The binder covers one edge of a β-sheet and the adjoining sheet face, rich in lysine and arginine, on TsaE, a tRNA threonylcarbamoyladenosine biosynthesis protein from a Rhodobacterales bacterium. All structures and binding effects described here are model predictions, and experiments might show otherwise.

Target sequence: MTLISEKFLFKNQNSSDVALIAQRLSKVLEIGDILLLKGPVGAGKSFFARCIINEFFKKFKIYEDIPSPSFSLIQTYDNIKPKFCHVDLYRMSFSSELEEIGLDNIYENFVTIIEWPERLGTKKPSRYIKIRFMYDKNINDERHLKINLIGIESKKIFKWLQDLKKL

Starting minibinder, 78 residues: MKEVYIEVKNLETGEIVKARPGDQREEVYELLKGPYRLTIYGPVSEEALDALEDADTDEEHKAAVDELLRQLEEAAKQ

Predicted complex (target, then binder):
Amino acid sequence: MTLISEKFLFKNQNSSDVALIAQRLSKVLEIGDILLLKGPVGAGKSFFARCIINEFFKKFKIYEDIPSPSFSLIQTYDNIKPKFCHVDLYRMSFSSELEEIGLDNIYENFVTIIEWPERLGTKKPSRYIKIRFMYDKNINDERHLKINLIGIESKKIFKWLQDLKKL
Amino acid sequence: MKEVYIEVKNLETGEIVKARPGDQREEVYELLKGPYRLTIYGPVSEEALDALEDADTDEEHKAAVDELLRQLEEAAKQ
């Protein structure tokens, strides 16, 4: 199991910086990869998820708005490759809803993006990329990103993170 | 008999320090002050992983690693 240090916190990331991080990550994500997005409302989690998926919508010439899991907890994107599943646990009412979603099957068959991963409980995966968004209300629509790689063996994902630290 | 330990890599120099539960930890603590990669060989709790992932200060990183090594020691006794 491998964790990357947070001493190189990515500070003062505006929306363009966040979009670039997402764009570069989209190039290395594969089925079975799981992304956990943590942080308060408005910190940029949904924007980051949409930036990733939008890269594939562009690649596959899909010119529609990207649907969101705001009511259903889950949105799948089967019209792109790899297939994506975006899960937003903010509105989860009962833990039994996690069992109905079938997360174990989703983890195996999709690139999975989960907002509010604190609510996963026993369904938290053993391997993931975790991004913690922290914003400073005093600094003009900027946020800080803390990135952890847990159980990741992908050399492409390691290189993505190392290349970000060089910027 | 299974061996439990952590490896801590300095991401600026490439230096690697291996630490078992009973080892002196001063070299590890120094590495935790900069950018590092930590690899865990053995079972640890979700709470211990969360503490490491969420650590911000040097003391929090140190405390998180101490707890990892404590849990690895317990696992080795089984």

At the start, the binder's second helix and the following loop present Asp50, Glu53, Asp54 and Asp56 to a basic patch made of target Lys38, Lys124, Lys130, Arg132 and Lys146. The binder's third strand lies near the target's N-terminal strand. Each candidate is compared with the parent sequence, the best design up to that point.

Leu38Ile, in the third strand, leaves predicted affinity about the same. Leucine grazes target Leu3, while isoleucine makes a main-chain hydrogen bond with target Ser5. That bond brings no evident gain, and the change is not kept.

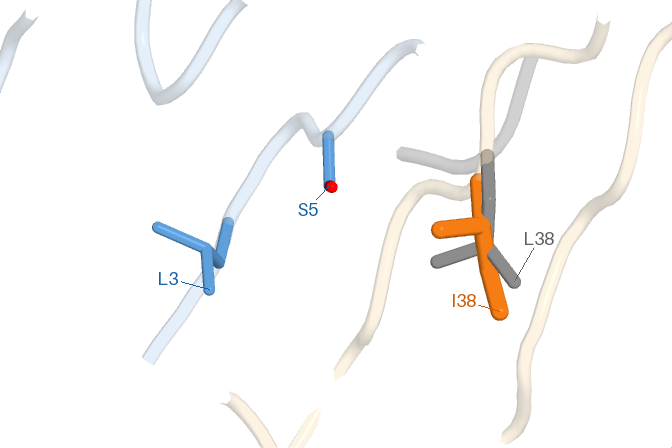
Leu38Ile beside target Leu3 and Ser5, with the old side chain gray, the new one orange and target residues blue. In every panel, a dashed line is a polar contact in that particular model; a bond that most other predictions lack is treated as absent in the text.

Leu32Glu + Pro35Gly + Asp58Trp is predicted to bind far worse. In the parent sequence, Leu32 in the first helix and Pro35 in the next loop only brush target Lys7, and Asp58 in the third helix has no stable contact. The candidate cannot be placed reliably on the target, and such marginal contacts do not explain the loss.

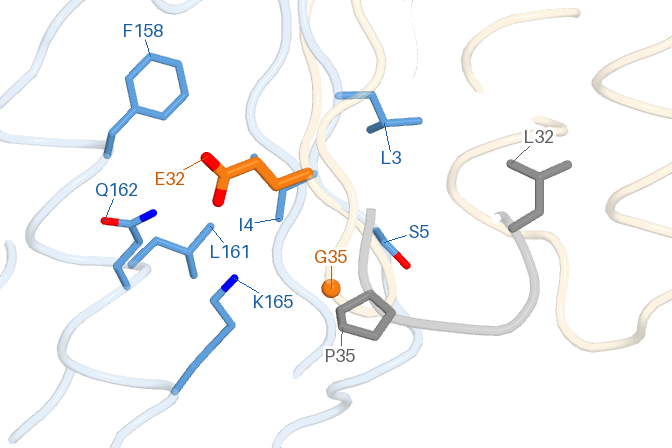
Leu32Glu and Pro35Gly laid onto the parent's pose, with target residues including Ile4, Phe158 and Lys165.

With Pro35Tyr + Leu38Tyr + Glu46Trp, predicted affinity decreases. Aromatic rings replace two lightly engaged residues and second-helix Glu46, which rests against target Lys124. No dependable binding arrangement emerges. Added bulk may be the problem, but no single change can be blamed.

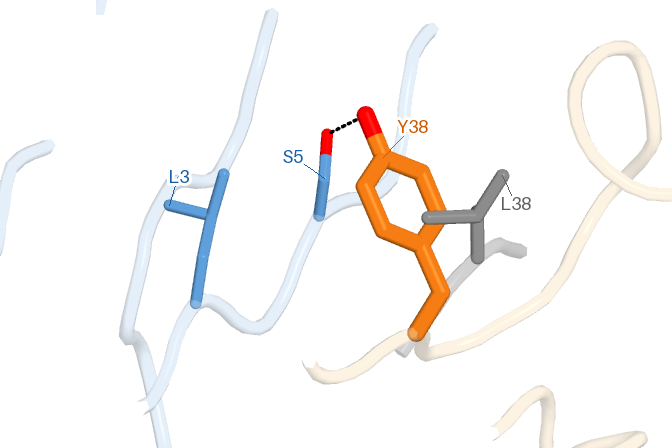
Leu38Tyr with target Leu3 and Ser5.

Leu38Ala is predicted to bind about as well as the parent sequence, which stays in place. A glancing contact with target Leu3 becomes a hydrogen bond between the two backbones. Since most of the side chain can go without cost, this position probably contributes through its main chain.

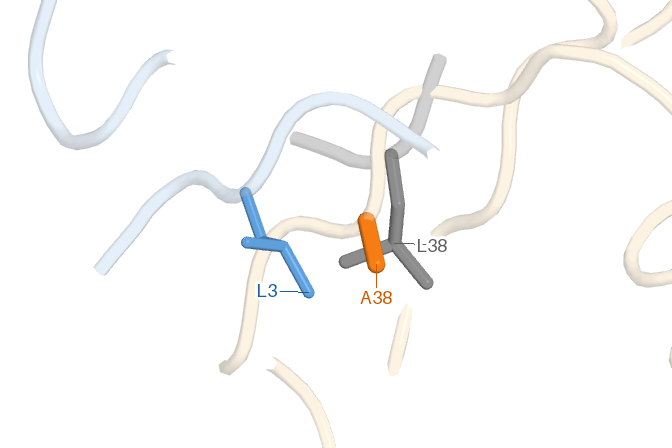
Leu38Ala next to target Leu3.

Leu11Met + Glu53Gln + Ala55Leu decreases predicted affinity and leaves the binder's placement uncertain. In the parent sequence, loop residue Leu11 skims target Lys165, Glu53 forms a salt bridge with target Lys130, and loop residue Ala55 has a backbone hydrogen bond to target Lys146. Neutral glutamine cannot keep the salt bridge, a plausible cause that this combination does not isolate.

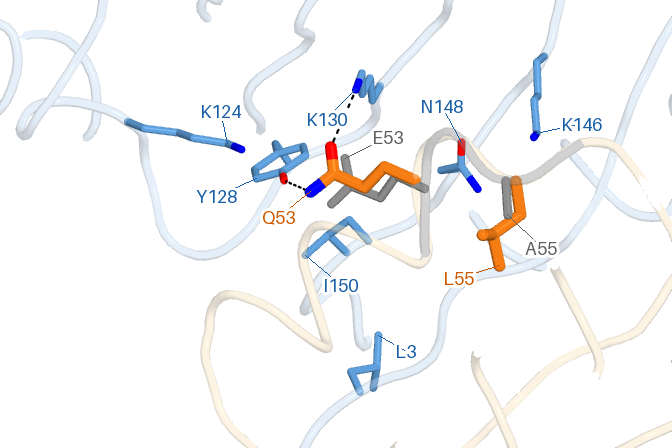
Glu53Gln and Ala55Leu among target residues including Tyr128, Lys130 and Lys146.

Ile16Thr + Thr39Ile + Asp50Glu is predicted to bind far better and becomes the parent sequence. Position 16, in the second strand, still has no stable target contact. In the third strand, Thr39 only grazes target Thr2, whereas Ile39 also lightly reaches Leu3 and Ile4. Glu50 keeps the salt bridge to target Lys124 with a longer side chain.

Elsewhere, binder Leu11 now sits against target Phe158, binder Glu12 pairs with target Lys165, and binder Gly42 bonds backbone to backbone with target Met1. This suggests better seating along the sheet edge, though the three changes' separate shares are unknown.

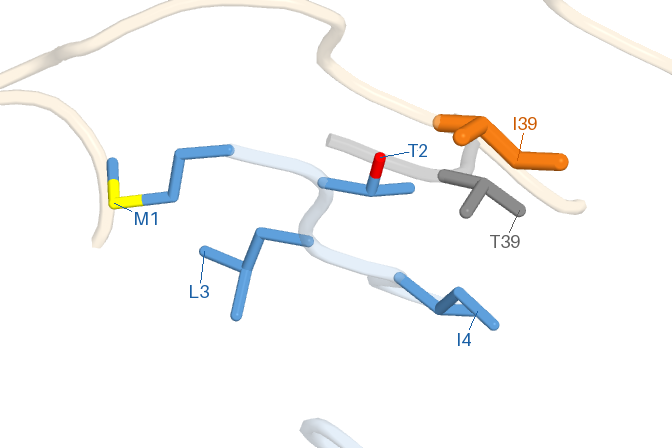
Thr39Ile alongside target Met1, Thr2, Leu3 and Ile4.

Asp54Trp, in the second helix, causes a large decrease in predicted affinity. Aspartate forms salt bridges with target Lys38 and Lys130, and tryptophan merely lies against the same lysines. A broad ring is apparently a poor substitute for negative charge here.

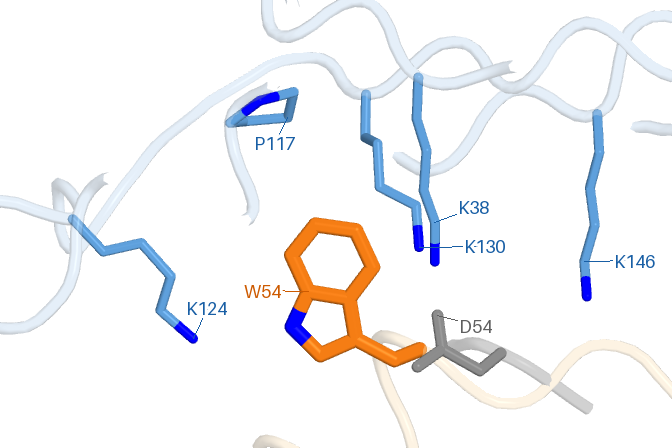
Asp54Trp with target residues including Lys38 and Lys130.

Predicted affinity increases with Glu46Pro, which is carried forward. Glu46 by now hardly reaches target Lys124, and proline has no lasting contact. Binder Tyr36, Leu38 and Glu53 gain packing against target Glu6, Ser5 and Asn148, respectively, while binder Leu11 leaves target Phe158 and binder His61 loses its hydrogen bond to target Lys7. The benefit looks indirect: proline often suits the first turn of a helix and may steady the second helix.

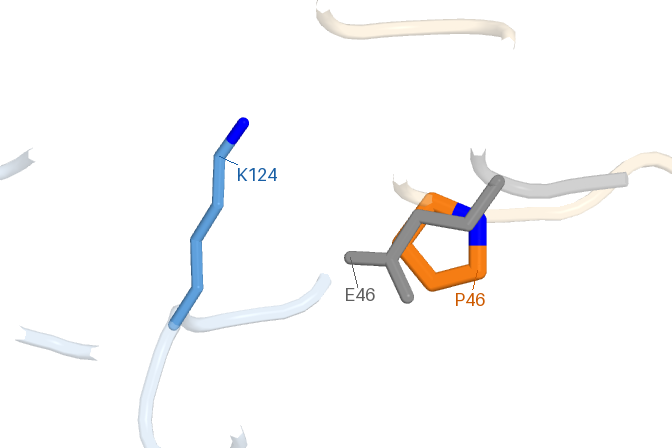
Glu46Pro near target Lys124.

Pro35Asp is predicted to bind better and joins the parent sequence. Proline only brushes target Lys7 and Phe8. Aspartate packs against Phe8, hydrogen-bonds to the backbone of target Leu9 and forms a salt bridge with target Lys165, while binder Leu11 regains target Phe158. A short acidic side chain seems to use polar partners that proline's ring cannot.

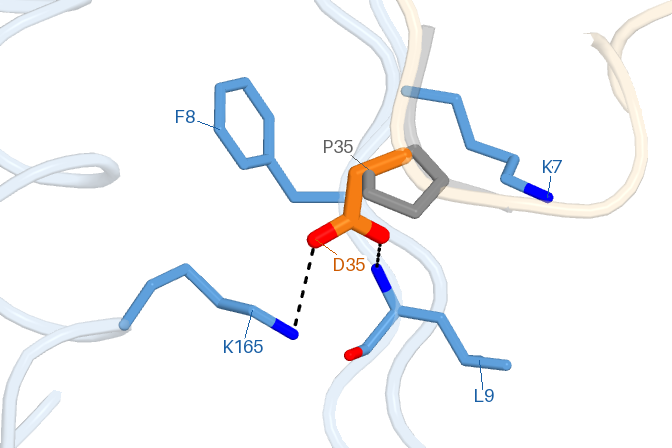
Pro35Asp with target Lys7, Phe8, Leu9 and Lys165.

For Glu53Arg, in the second helix, predicted affinity decreases sharply. Glutamate lies against target Tyr128, Asn148 and Ile150, hydrogen-bonding to the tyrosine and pairing with target Lys130. Arginine still touches Asn148 and Ile150 and finds a hydrogen bond to target Ser5, but gives up Tyr128 and Lys130. Binder Glu50 picks up Lys130 without rescuing the candidate, so the exact location of the acid probably matters.

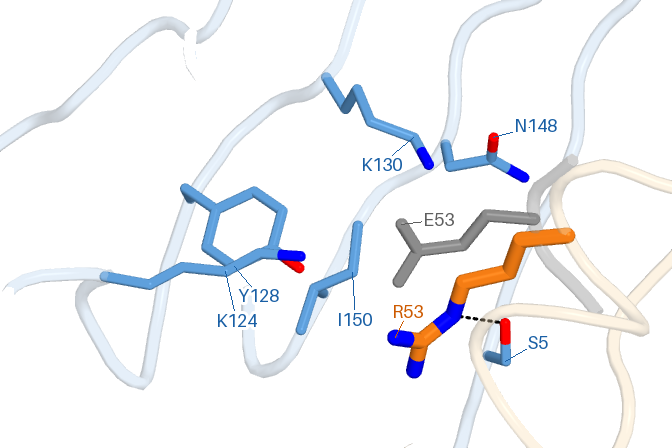
Glu53Arg amid target residues including Ser5, Tyr128 and Lys130.

Asp35Trp + Ile39Phe + Ile40Gln is predicted to bind far worse. Trp35 trades the aspartate's interactions for a faint touch on target Glu6, and Phe39 grazes target Met1 and Thr2 instead of Leu3 and Ile4. The main-chain bonds from binder position 40 to target Leu3 and from binder Gly42 to target Met1 disappear. The strand pairing appears to loosen, though which change drives this is unresolved.

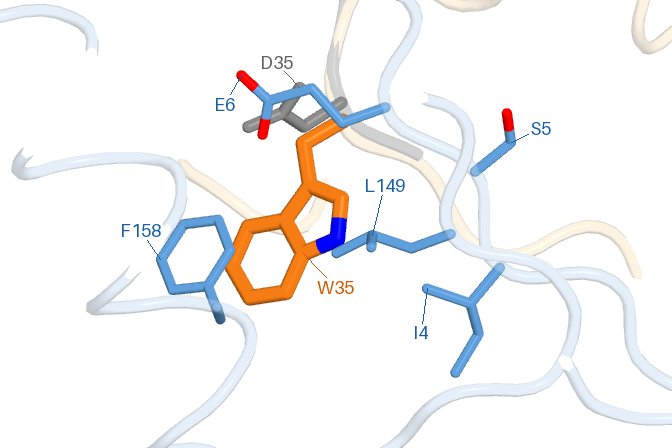
Asp35Trp, with the parent binder laid onto the new pose, near target residues including Ile4, Glu6 and Phe158.

Glu53Lys greatly decreases predicted affinity. Lysine rests on target Leu3 and Ile150 and has a backbone hydrogen bond to target Lys130, but the salt bridge there and the bond to target Tyr128 are gone. Binder Asp54 also loses target Lys38 and pairs with Lys124. As with arginine, the likely cause is a positive charge facing an already basic surface.

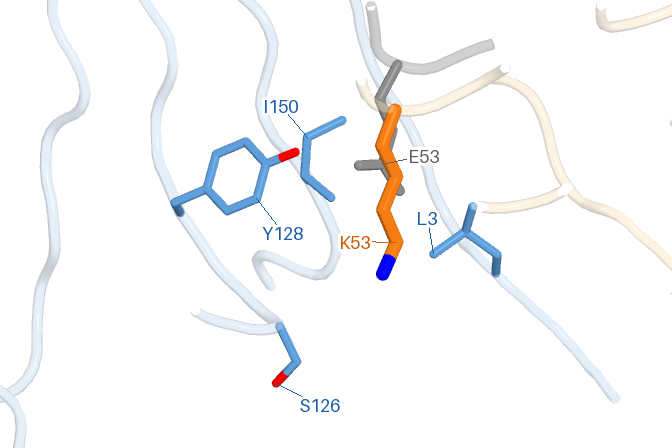
Glu53Lys, with the parent binder laid onto the new pose, beside target Leu3, Ser126, Tyr128 and Ile150.

Leu38Ile, made now in the current parent sequence, has no clear effect on predicted affinity and is not adopted. Both residues pack against target Ser5 and bond to its backbone, again consistent with a mostly main-chain role.

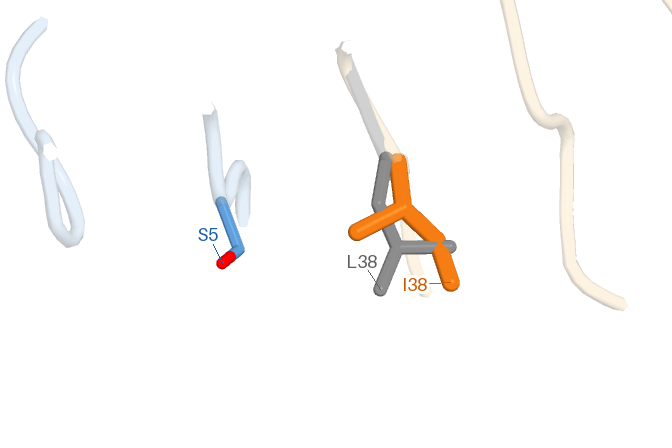
Leu38Ile next to target Ser5.

Tyr36Gly, at the start of the third strand, is predicted to bind much worse. Tyrosine lies across target Glu6 and Lys7 and pairs with the Lys7 backbone, whereas glycine barely meets that strand. Binder Gly34 also loses its bond to Lys7, and binder Leu11 comes off target Phe8 and Phe158. Both the missing ring and glycine's flexibility could unsettle this end of the interface.

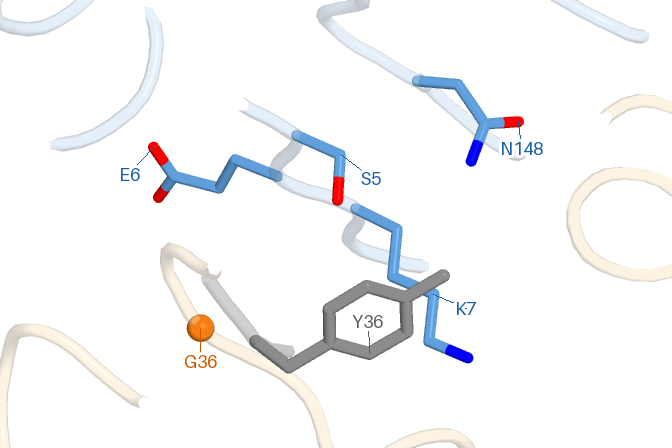
Tyr36Gly with target Ser5, Glu6, Lys7 and Asn148.

Leu11Met + Asp35Phe + Asp54Tyr brings a large decrease in predicted affinity, with no trustworthy placement of the binder. It alters the leucine that sits on target Phe8 and Phe158 and removes the acids paired with target Lys165, Lys38 and Lys130. Lost charge pairing would agree with the Asp54Trp result, but the effects cannot be separated.

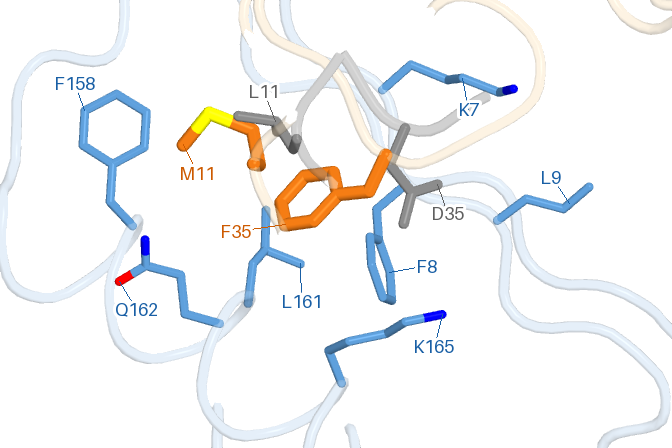
Asp35Phe and Leu11Met with target residues including Phe8, Phe158 and Lys165.

With Asp58Glu, predicted affinity is essentially unchanged, and the parent sequence stands. Neither acid makes a persistent target contact from this third-helix position, so the extra length presumably has little to act on.

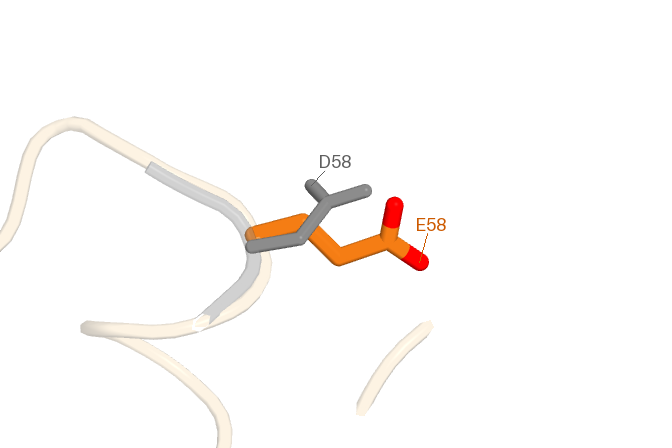
Asp58Glu, with no target residue close enough to be drawn.

Tyr41Phe, in the third strand, is predicted to bind about equally well and is not kept. Either ring rests on target Thr2, which suggests that the hydroxyl is dispensable.

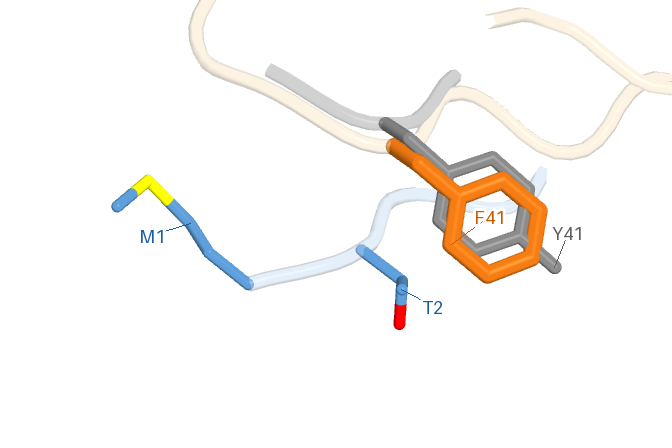
Tyr41Phe beside target Met1 and Thr2.

The best design overall carries Ile16Thr + Pro35Asp + Thr39Ile + Glu46Pro + Asp50Glu. It is predicted to bind far better than the starting design, and its interface is modelled with confidence.

Final sequence: MKEVYIEVKNLETGETVKARPGDQREEVYELLKGDYRLIIYGPVSPEALEALEDADTDEEHKAAVDELLRQLEEAAKQ

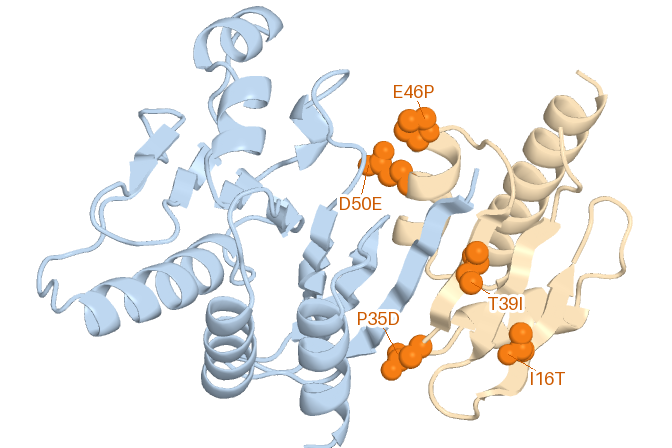
The whole final complex, with the target pale blue, the binder pale orange and side chains that differ from the start as orange spheres.

The predictions favor a binder that extends the target's sheet while presenting acids to its basic patch. Along the sheet edge, the backbones of binder Tyr36, Leu38, Ile40 and Gly42 pair with target Lys7, Ser5, Leu3 and Met1. Position 36 strongly prefers tyrosine to glycine, whereas 38 accepts leucine, isoleucine or, in the starting design, alanine, and 41 accepts tyrosine or phenylalanine. Nearby, the favored arrangement has binder Asp35 meeting target Lys165 and hydrophobic binder Leu11 covering target Phe8 and Phe158.

At the basic patch, the predictions favor acids at binder positions 53 and 54, with Glu53 engaging target Tyr128 and Lys130 and Asp54 engaging Lys38 and Lys130. Binder Glu50 and Asp56 add flanking salt bridges. Proline is favored at 46 despite having no steady contact, while Thr16, Ile39 and Glu50 are supported only as a set. The things to avoid are positive charge at 53, a bulky aromatic in place of the acid at 54, and glycine at 36. Aromatics at 35 are also suspect, although they appear only alongside other changes.